# Side-chain replacements in an antibody Fv against ribosomal protein uS17

The target was uS17, a protein of the small ribosomal subunit, from Leptonema illini. Its site combined an N-terminal loop with neighboring strands that presented aromatic, aliphatic and charged side chains.

Target sequence: MKERNKNLRIVQGRVVSDAMDKTRVILLETFYTHPKFRKIVKVSRRLKIHDERNESKKDDIVQAVETRPLSRQKRHRLFKIIQRGQI

Starting Fv: VH: DVQLQESGPSLVKPSQTLSLTCSVTGDSITSSYWSWIRKFPGNRLEYMGYVSYSGDTGYNPSLKSRISITRDTSKNQYYLDLNSVTTEDTATYYCANHGGKYWGQGTLVTVSA VL: DIVLTQSPATLSVTPGNSVSLSCRASQSVGQFLHWYQQKSHESPRLLIKYALLRASGIPSRFRGRGRGTRFRLSINSVETEDFGMYFCQQSGYDLHTFGGGTKLEIK

Numbering runs sequentially along each chain, and binder residues are labeled heavy or light. At the start, the light chain's CDR-L3 lay along target N7 to I10 and reached F79 and K80. Its other two CDRs met target Q12, F31, Y32 and I40, while the heavy chain covered target K80 to I82 and reached E55.

All structures were computed, and every effect on binding was estimated from those models rather than measured. Each step made one replacement in the parent, meaning the best design up to that point.

## Step 1: heavy Y53->R

Heavy Y53->R gave a predicted loss. In CDR-H2, the tyrosine had hydrogen-bonded to target E55 and rested against I81. Arginine might in principle have paired with the glutamate, but the variant could not be placed reliably. Perhaps a flexible, charged chain was a poor substitute for the ring, and the parent was kept.

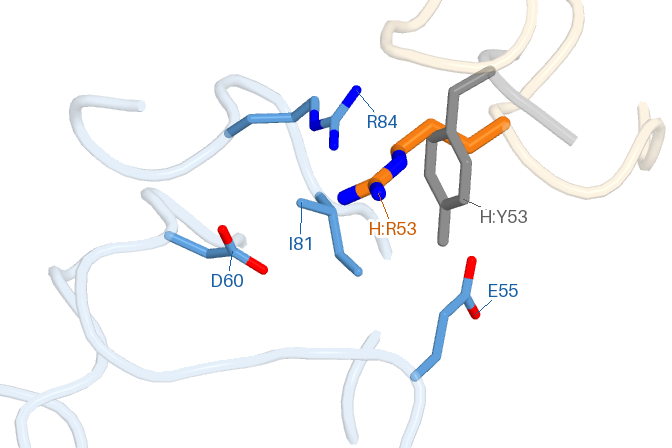
Heavy Y53->R near target E55, D60, I81 and R84, with the old side chain gray, the new one orange and target residues blue. These views use one predicted model apiece and draw its polar contacts as dashes; the text goes by what most predictions agree on, which may be fewer bonds.

## Step 2: light L52->M

Light L52->M left predicted binding about the same. This CDR-L2 leucine lay against the rings of target F31 and Y32. Methionine, also hydrophobic but longer, preserved both contacts and reached T33 as well. The extra reach brought no clear benefit, so leucine stayed.

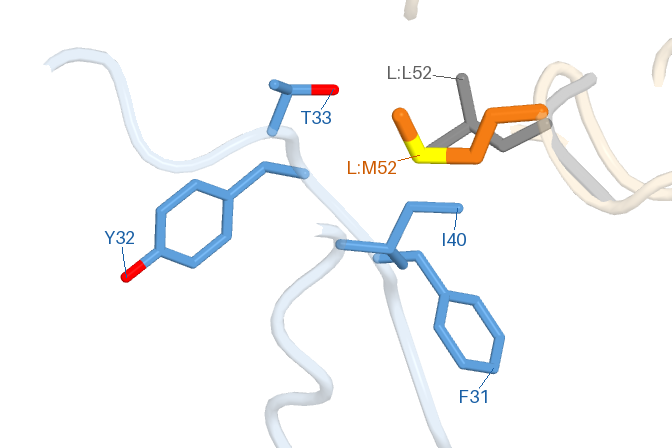
Light L52->M beside target F31, Y32, T33 and I40.

## Step 3: light Y93->H

The calculation disfavored light Y93->H. The CDR-L3 tyrosine had stretched along target N7, L8 and R9, whereas the histidine variant had no dependable binding geometry. A smaller, more polar ring probably covered this piece of loop less well.

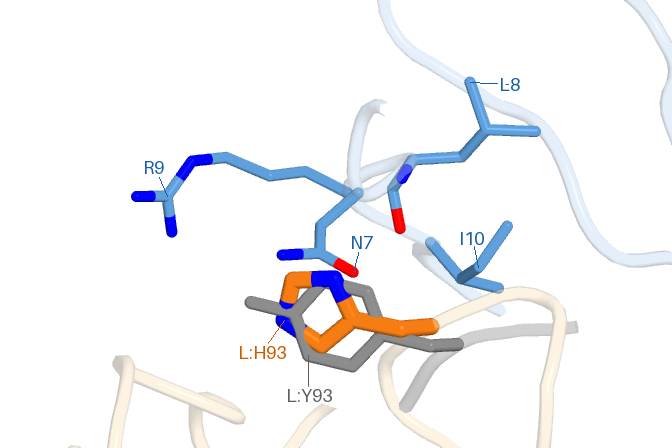
Light Y93->H next to target N7, L8, R9 and I10.

## Step 4: light Y93->E

Light Y93->E produced a large predicted loss. Tyrosine's contacts with target N7 to R9 again gave way to an uncertain placement, although R9 offered the acid a possible partner. Together with the histidine result, this suggested that a broad aromatic surface mattered more here than complementary charge.

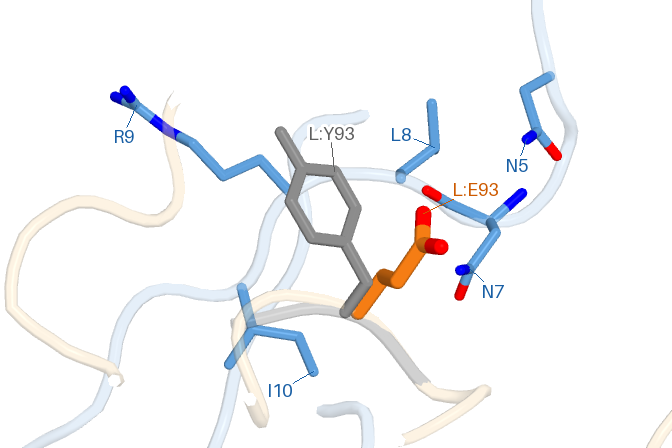
Light Y93->E, laid onto the parent's pose, with target N5, N7, L8, R9 and I10.

## Step 5: light L95->Y

Predicted binding was weaker with light L95->Y. This CDR-L3 leucine had made a backbone hydrogen bond to target N7, which tyrosine only grazed. Next door, light D94 lost its own backbone bond to N7 and its salt bridge with target K80. The bulkier residue seemed to have disturbed how the loop sat, and it was not retained.

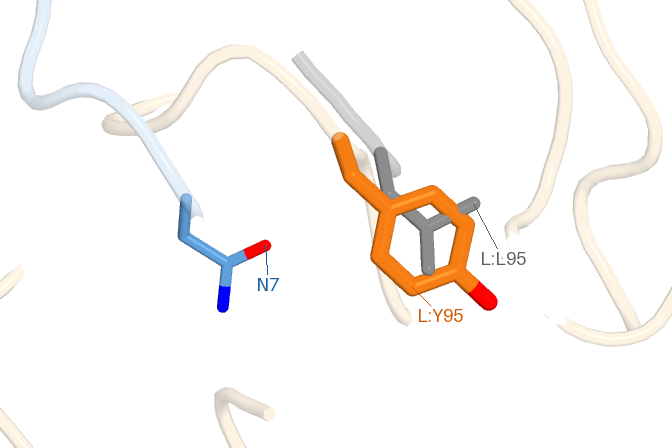
Light L95->Y near target N7.

## Step 6: heavy Y50->L

Heavy Y50->L was strongly disfavored by the calculation. The CDR-H2 tyrosine had leaned on target K80, and with leucine no trustworthy arrangement of the complex emerged. An aromatic face can support a lysine's hydrocarbon stem and interact with its charge. Leucine is shorter and has no such face, which may explain why hydrophobicity alone was insufficient.

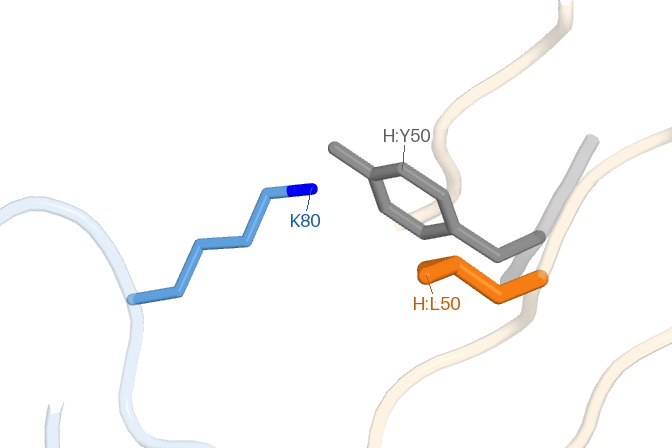
Heavy Y50->L beside target K80.

## Step 7: heavy H98->Y

Heavy H98->Y gave a predicted gain. Both the old and new CDR-H3 rings contacted target I82, but tyrosine's larger, less polar ring plausibly suited the isoleucine better. The gain came even though light D94 and L95 lost their backbone hydrogen bonds to target N7. This variant became the parent.

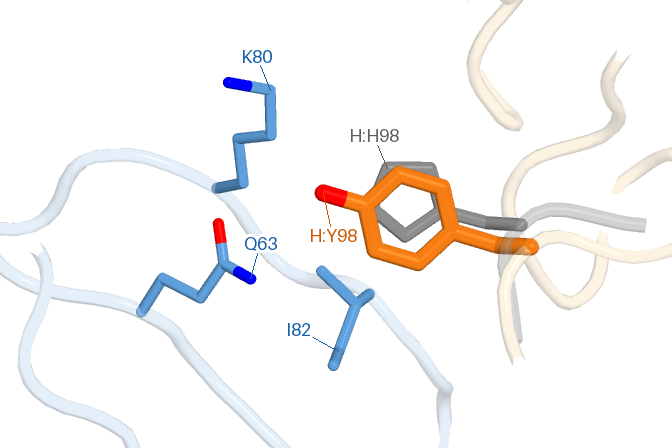
Heavy H98->Y with target Q63, K80 and I82.

## Step 8: light L53->W

Light L53->W was predicted to be harmful. In CDR-L2, leucine had touched both target F31 and I40, while tryptophan kept only F31. Light framework residue R67 lost its hydrogen bond to the F31 backbone, and heavy Y33 lost contact with target I81. A new main-chain bond between light D94 and target L8 did not compensate. The indole was probably too bulky to fit without shifting the interface.

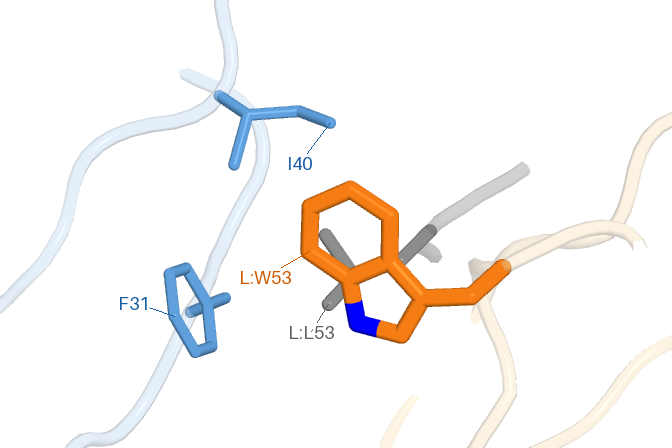
Light L53->W against target F31 and I40.

## Step 9: heavy Y98->M

Replacing the recently introduced tyrosine, heavy Y98->M, weakened predicted binding. Methionine gave up the contact with target I82 and merely brushed K80. Since both histidine and tyrosine had reached I82, a rigid ring seemed better able to hold that contact than a flexible chain. Tyrosine remained in the parent.

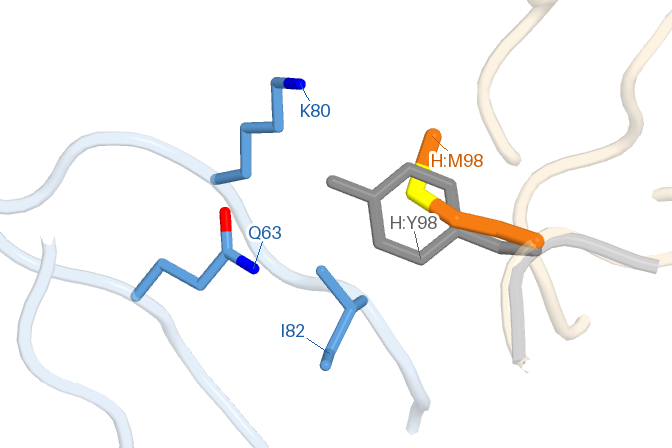
Heavy Y98->M near target Q63, K80 and I82.

## Step 10: light Y50->S

Light Y50->S was predicted to be essentially harmless. The CDR-L2 tyrosine had hydrogen-bonded to target Q12, and the much shorter serine made no persistent contact with the target. That bond apparently contributed little, perhaps because water could satisfy the glutamine equally well. With nothing gained, the parent kept its tyrosine.

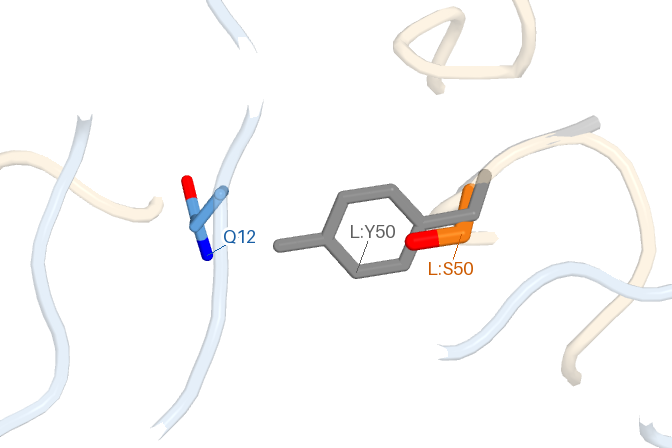
Light Y50->S with target Q12.

## Step 11: light L52->T

A large predicted loss followed light L52->T. Where leucine had covered target F31 and Y32, threonine left the position of the whole Fv in doubt. It is shorter and carries a hydroxyl, so it likely offered the two rings too little nonpolar surface.

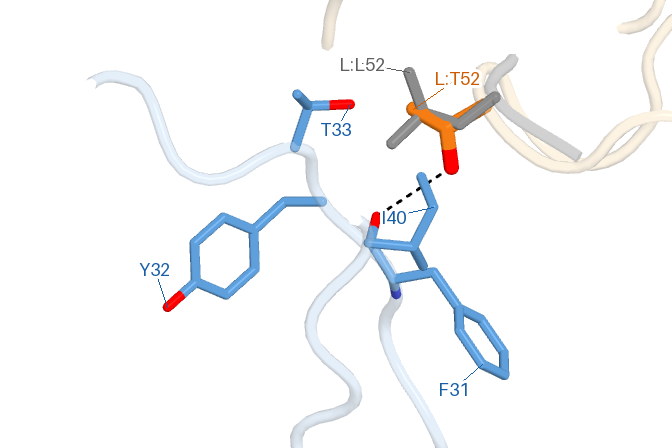
Light L52->T near target F31, Y32, T33 and I40.

## Step 12: light L52->N

Light L52->N also made predicted binding much weaker, and no reliable model replaced leucine's fit against target F31 and Y32. Asparagine resembles leucine in size and branching but ends in a polar amide. This pointed to polarity as a liability against the aromatic patch.

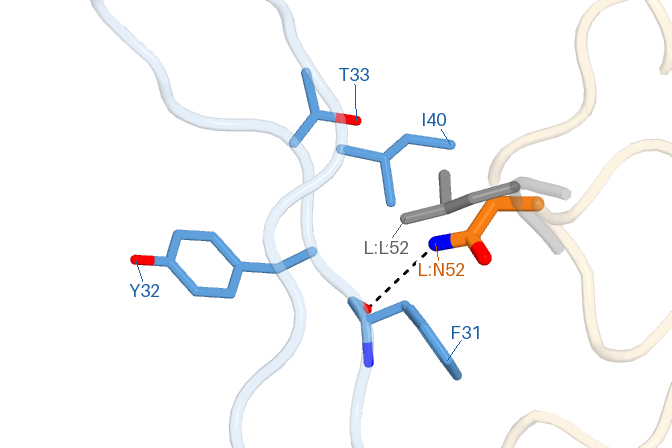
Light L52->N beside target F31, Y32, T33 and I40.

## Step 13: light L52->I

The calculation was indifferent to light L52->I. Isoleucine preserved the contacts with target F31 and Y32 and added I40, while light L95 regained its backbone bond to target N7. The additions made no clear difference, and leucine stayed. Isoleucine branches at the beta carbon just as threonine does, so the position appeared to need sufficient hydrophobic surface more than a particular shape.

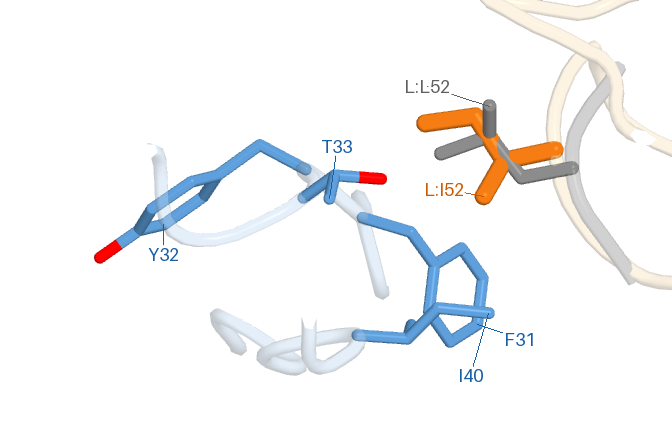
Light L52->I against target F31, Y32, T33 and I40.

## Step 14: light G92->A

Light G92->A resulted in a predicted loss. The CDR-L3 glycine formed a main-chain hydrogen bond with target I10, and alanine kept it, so the contacts did not explain the outcome. One possibility was that even a methyl group strained a loop conformation that glycine adopted easily.

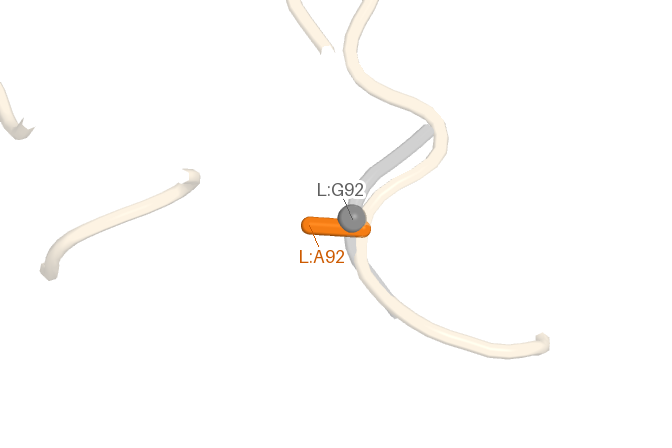
Light G92->A, with no target residue close enough to be drawn.

## Step 15: heavy Y33->L

Heavy Y33->L was predicted to be helpful. The CDR-H1 tyrosine had contacted target K80, I81 and I82. Leucine let go of I81, kept the other two and formed a main-chain hydrogen bond with I82. Heavy S32 now met target Q83, and heavy Y98 added a contact with K80. The smaller side chain probably let the heavy chain settle closer to the target strand. This became the new parent, carrying heavy L33 and Y98.

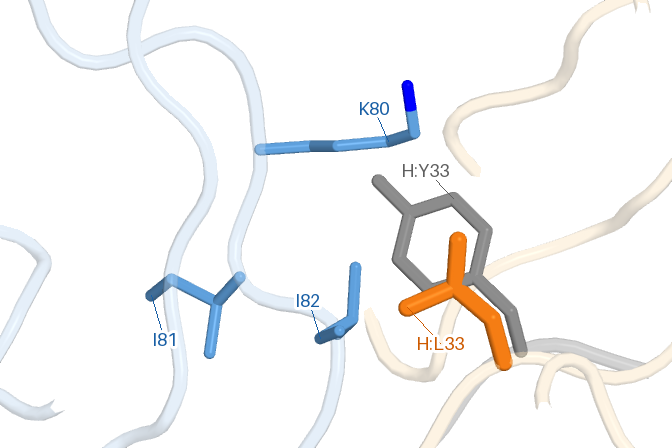
Heavy Y33->L along target K80, I81 and I82.

## Step 16: light L95->P

Light L95->P was disfavored by the calculation. In this parent, leucine made the backbone hydrogen bond to target N7, whereas proline had no lasting target contact. Proline lacks an amide hydrogen and restricts the main chain. Like tyrosine earlier, it may have altered the way CDR-L3 met the target loop.

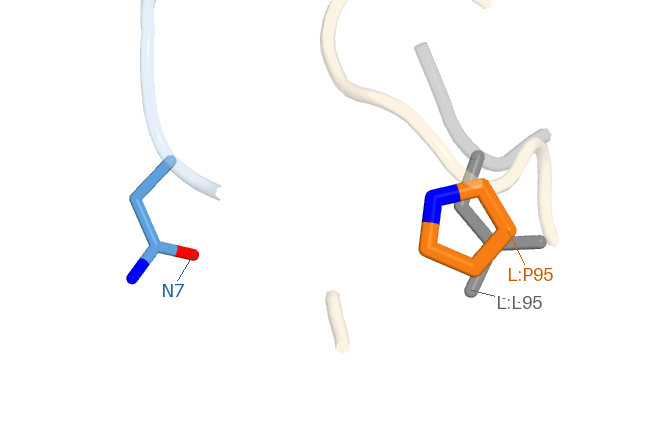
Light L95->P near target N7.

## Step 17: light G92->L

Predicted binding was far weaker with light G92->L. Leucine traded glycine's main-chain hydrogen bond with target I10 for a nonpolar contact with the same residue. Across the interface, heavy L33, Y50 and Y98 all lost contact with target K80. The added bulk likely displaced the Fv, consistent with the smaller penalty for alanine, and the parent was kept.

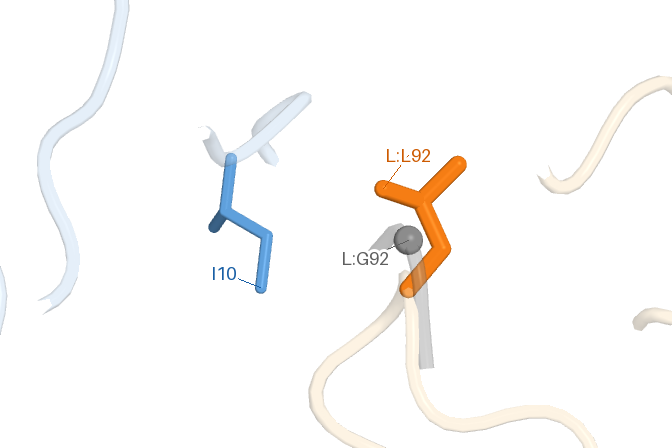
Light G92->L beside target I10.

## The resulting design

The best design was the one from step 15, carrying heavy H98->Y + heavy Y33->L with an unchanged light chain.

Final Fv: VH: DVQLQESGPSLVKPSQTLSLTCSVTGDSITSSLWSWIRKFPGNRLEYMGYVSYSGDTGYNPSLKSRISITRDTSKNQYYLDLNSVTTEDTATYYCANYGGKYWGQGTLVTVSA VL: DIVLTQSPATLSVTPGNSVSLSCRASQSVGQFLHWYQQKSHESPRLLIKYALLRASGIPSRFRGRGRGTRFRLSINSVETEDFGMYFCQQSGYDLHTFGGGTKLEIK

Its predicted binding was much stronger than that of the starting Fv, although the modeled interface was only moderately certain. Heavy S31 made a main-chain hydrogen bond with target R84, and heavy Y53 now lay against R84 instead of E55 and I81. The backbone bonds from light D94 and L95 to target N7, lost at step 7, were both present again.

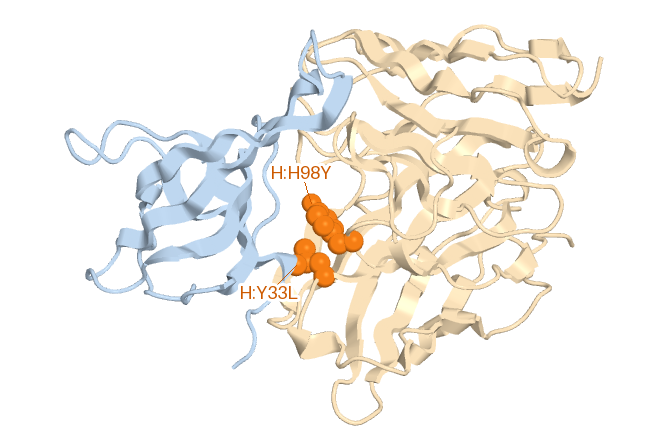
The whole final complex, with the target pale blue, the binder pale orange and the side chains that differ from the start shown as orange spheres.

## What this target wanted from a binder

Along target K80 to R84, the predictions favored tyrosines at heavy 50 and 98 and the more compact leucine at heavy 33. All three contacted K80, which also paired with light D94, and the latter two covered I82. Tyrosine was preferred to arginine at heavy 53.

At the patch formed by target F31, Y32 and I40, the predictions favored medium-sized hydrophobic side chains. Leucine, isoleucine and methionine served about equally at light 52, and leucine was preferred to tryptophan at light 53. Along target N7 to I10, they favored glycine at light 92, tyrosine at light 93 and leucine at light 95. The hydrogen bond from light Y50 to target Q12 appeared dispensable.

The choices to avoid, by these predictions, were polar residues at light 52, added bulk at light 53 or 92, histidine or glutamate at light 93, tyrosine or proline at light 95, and loss of the ring at heavy 50 or 98.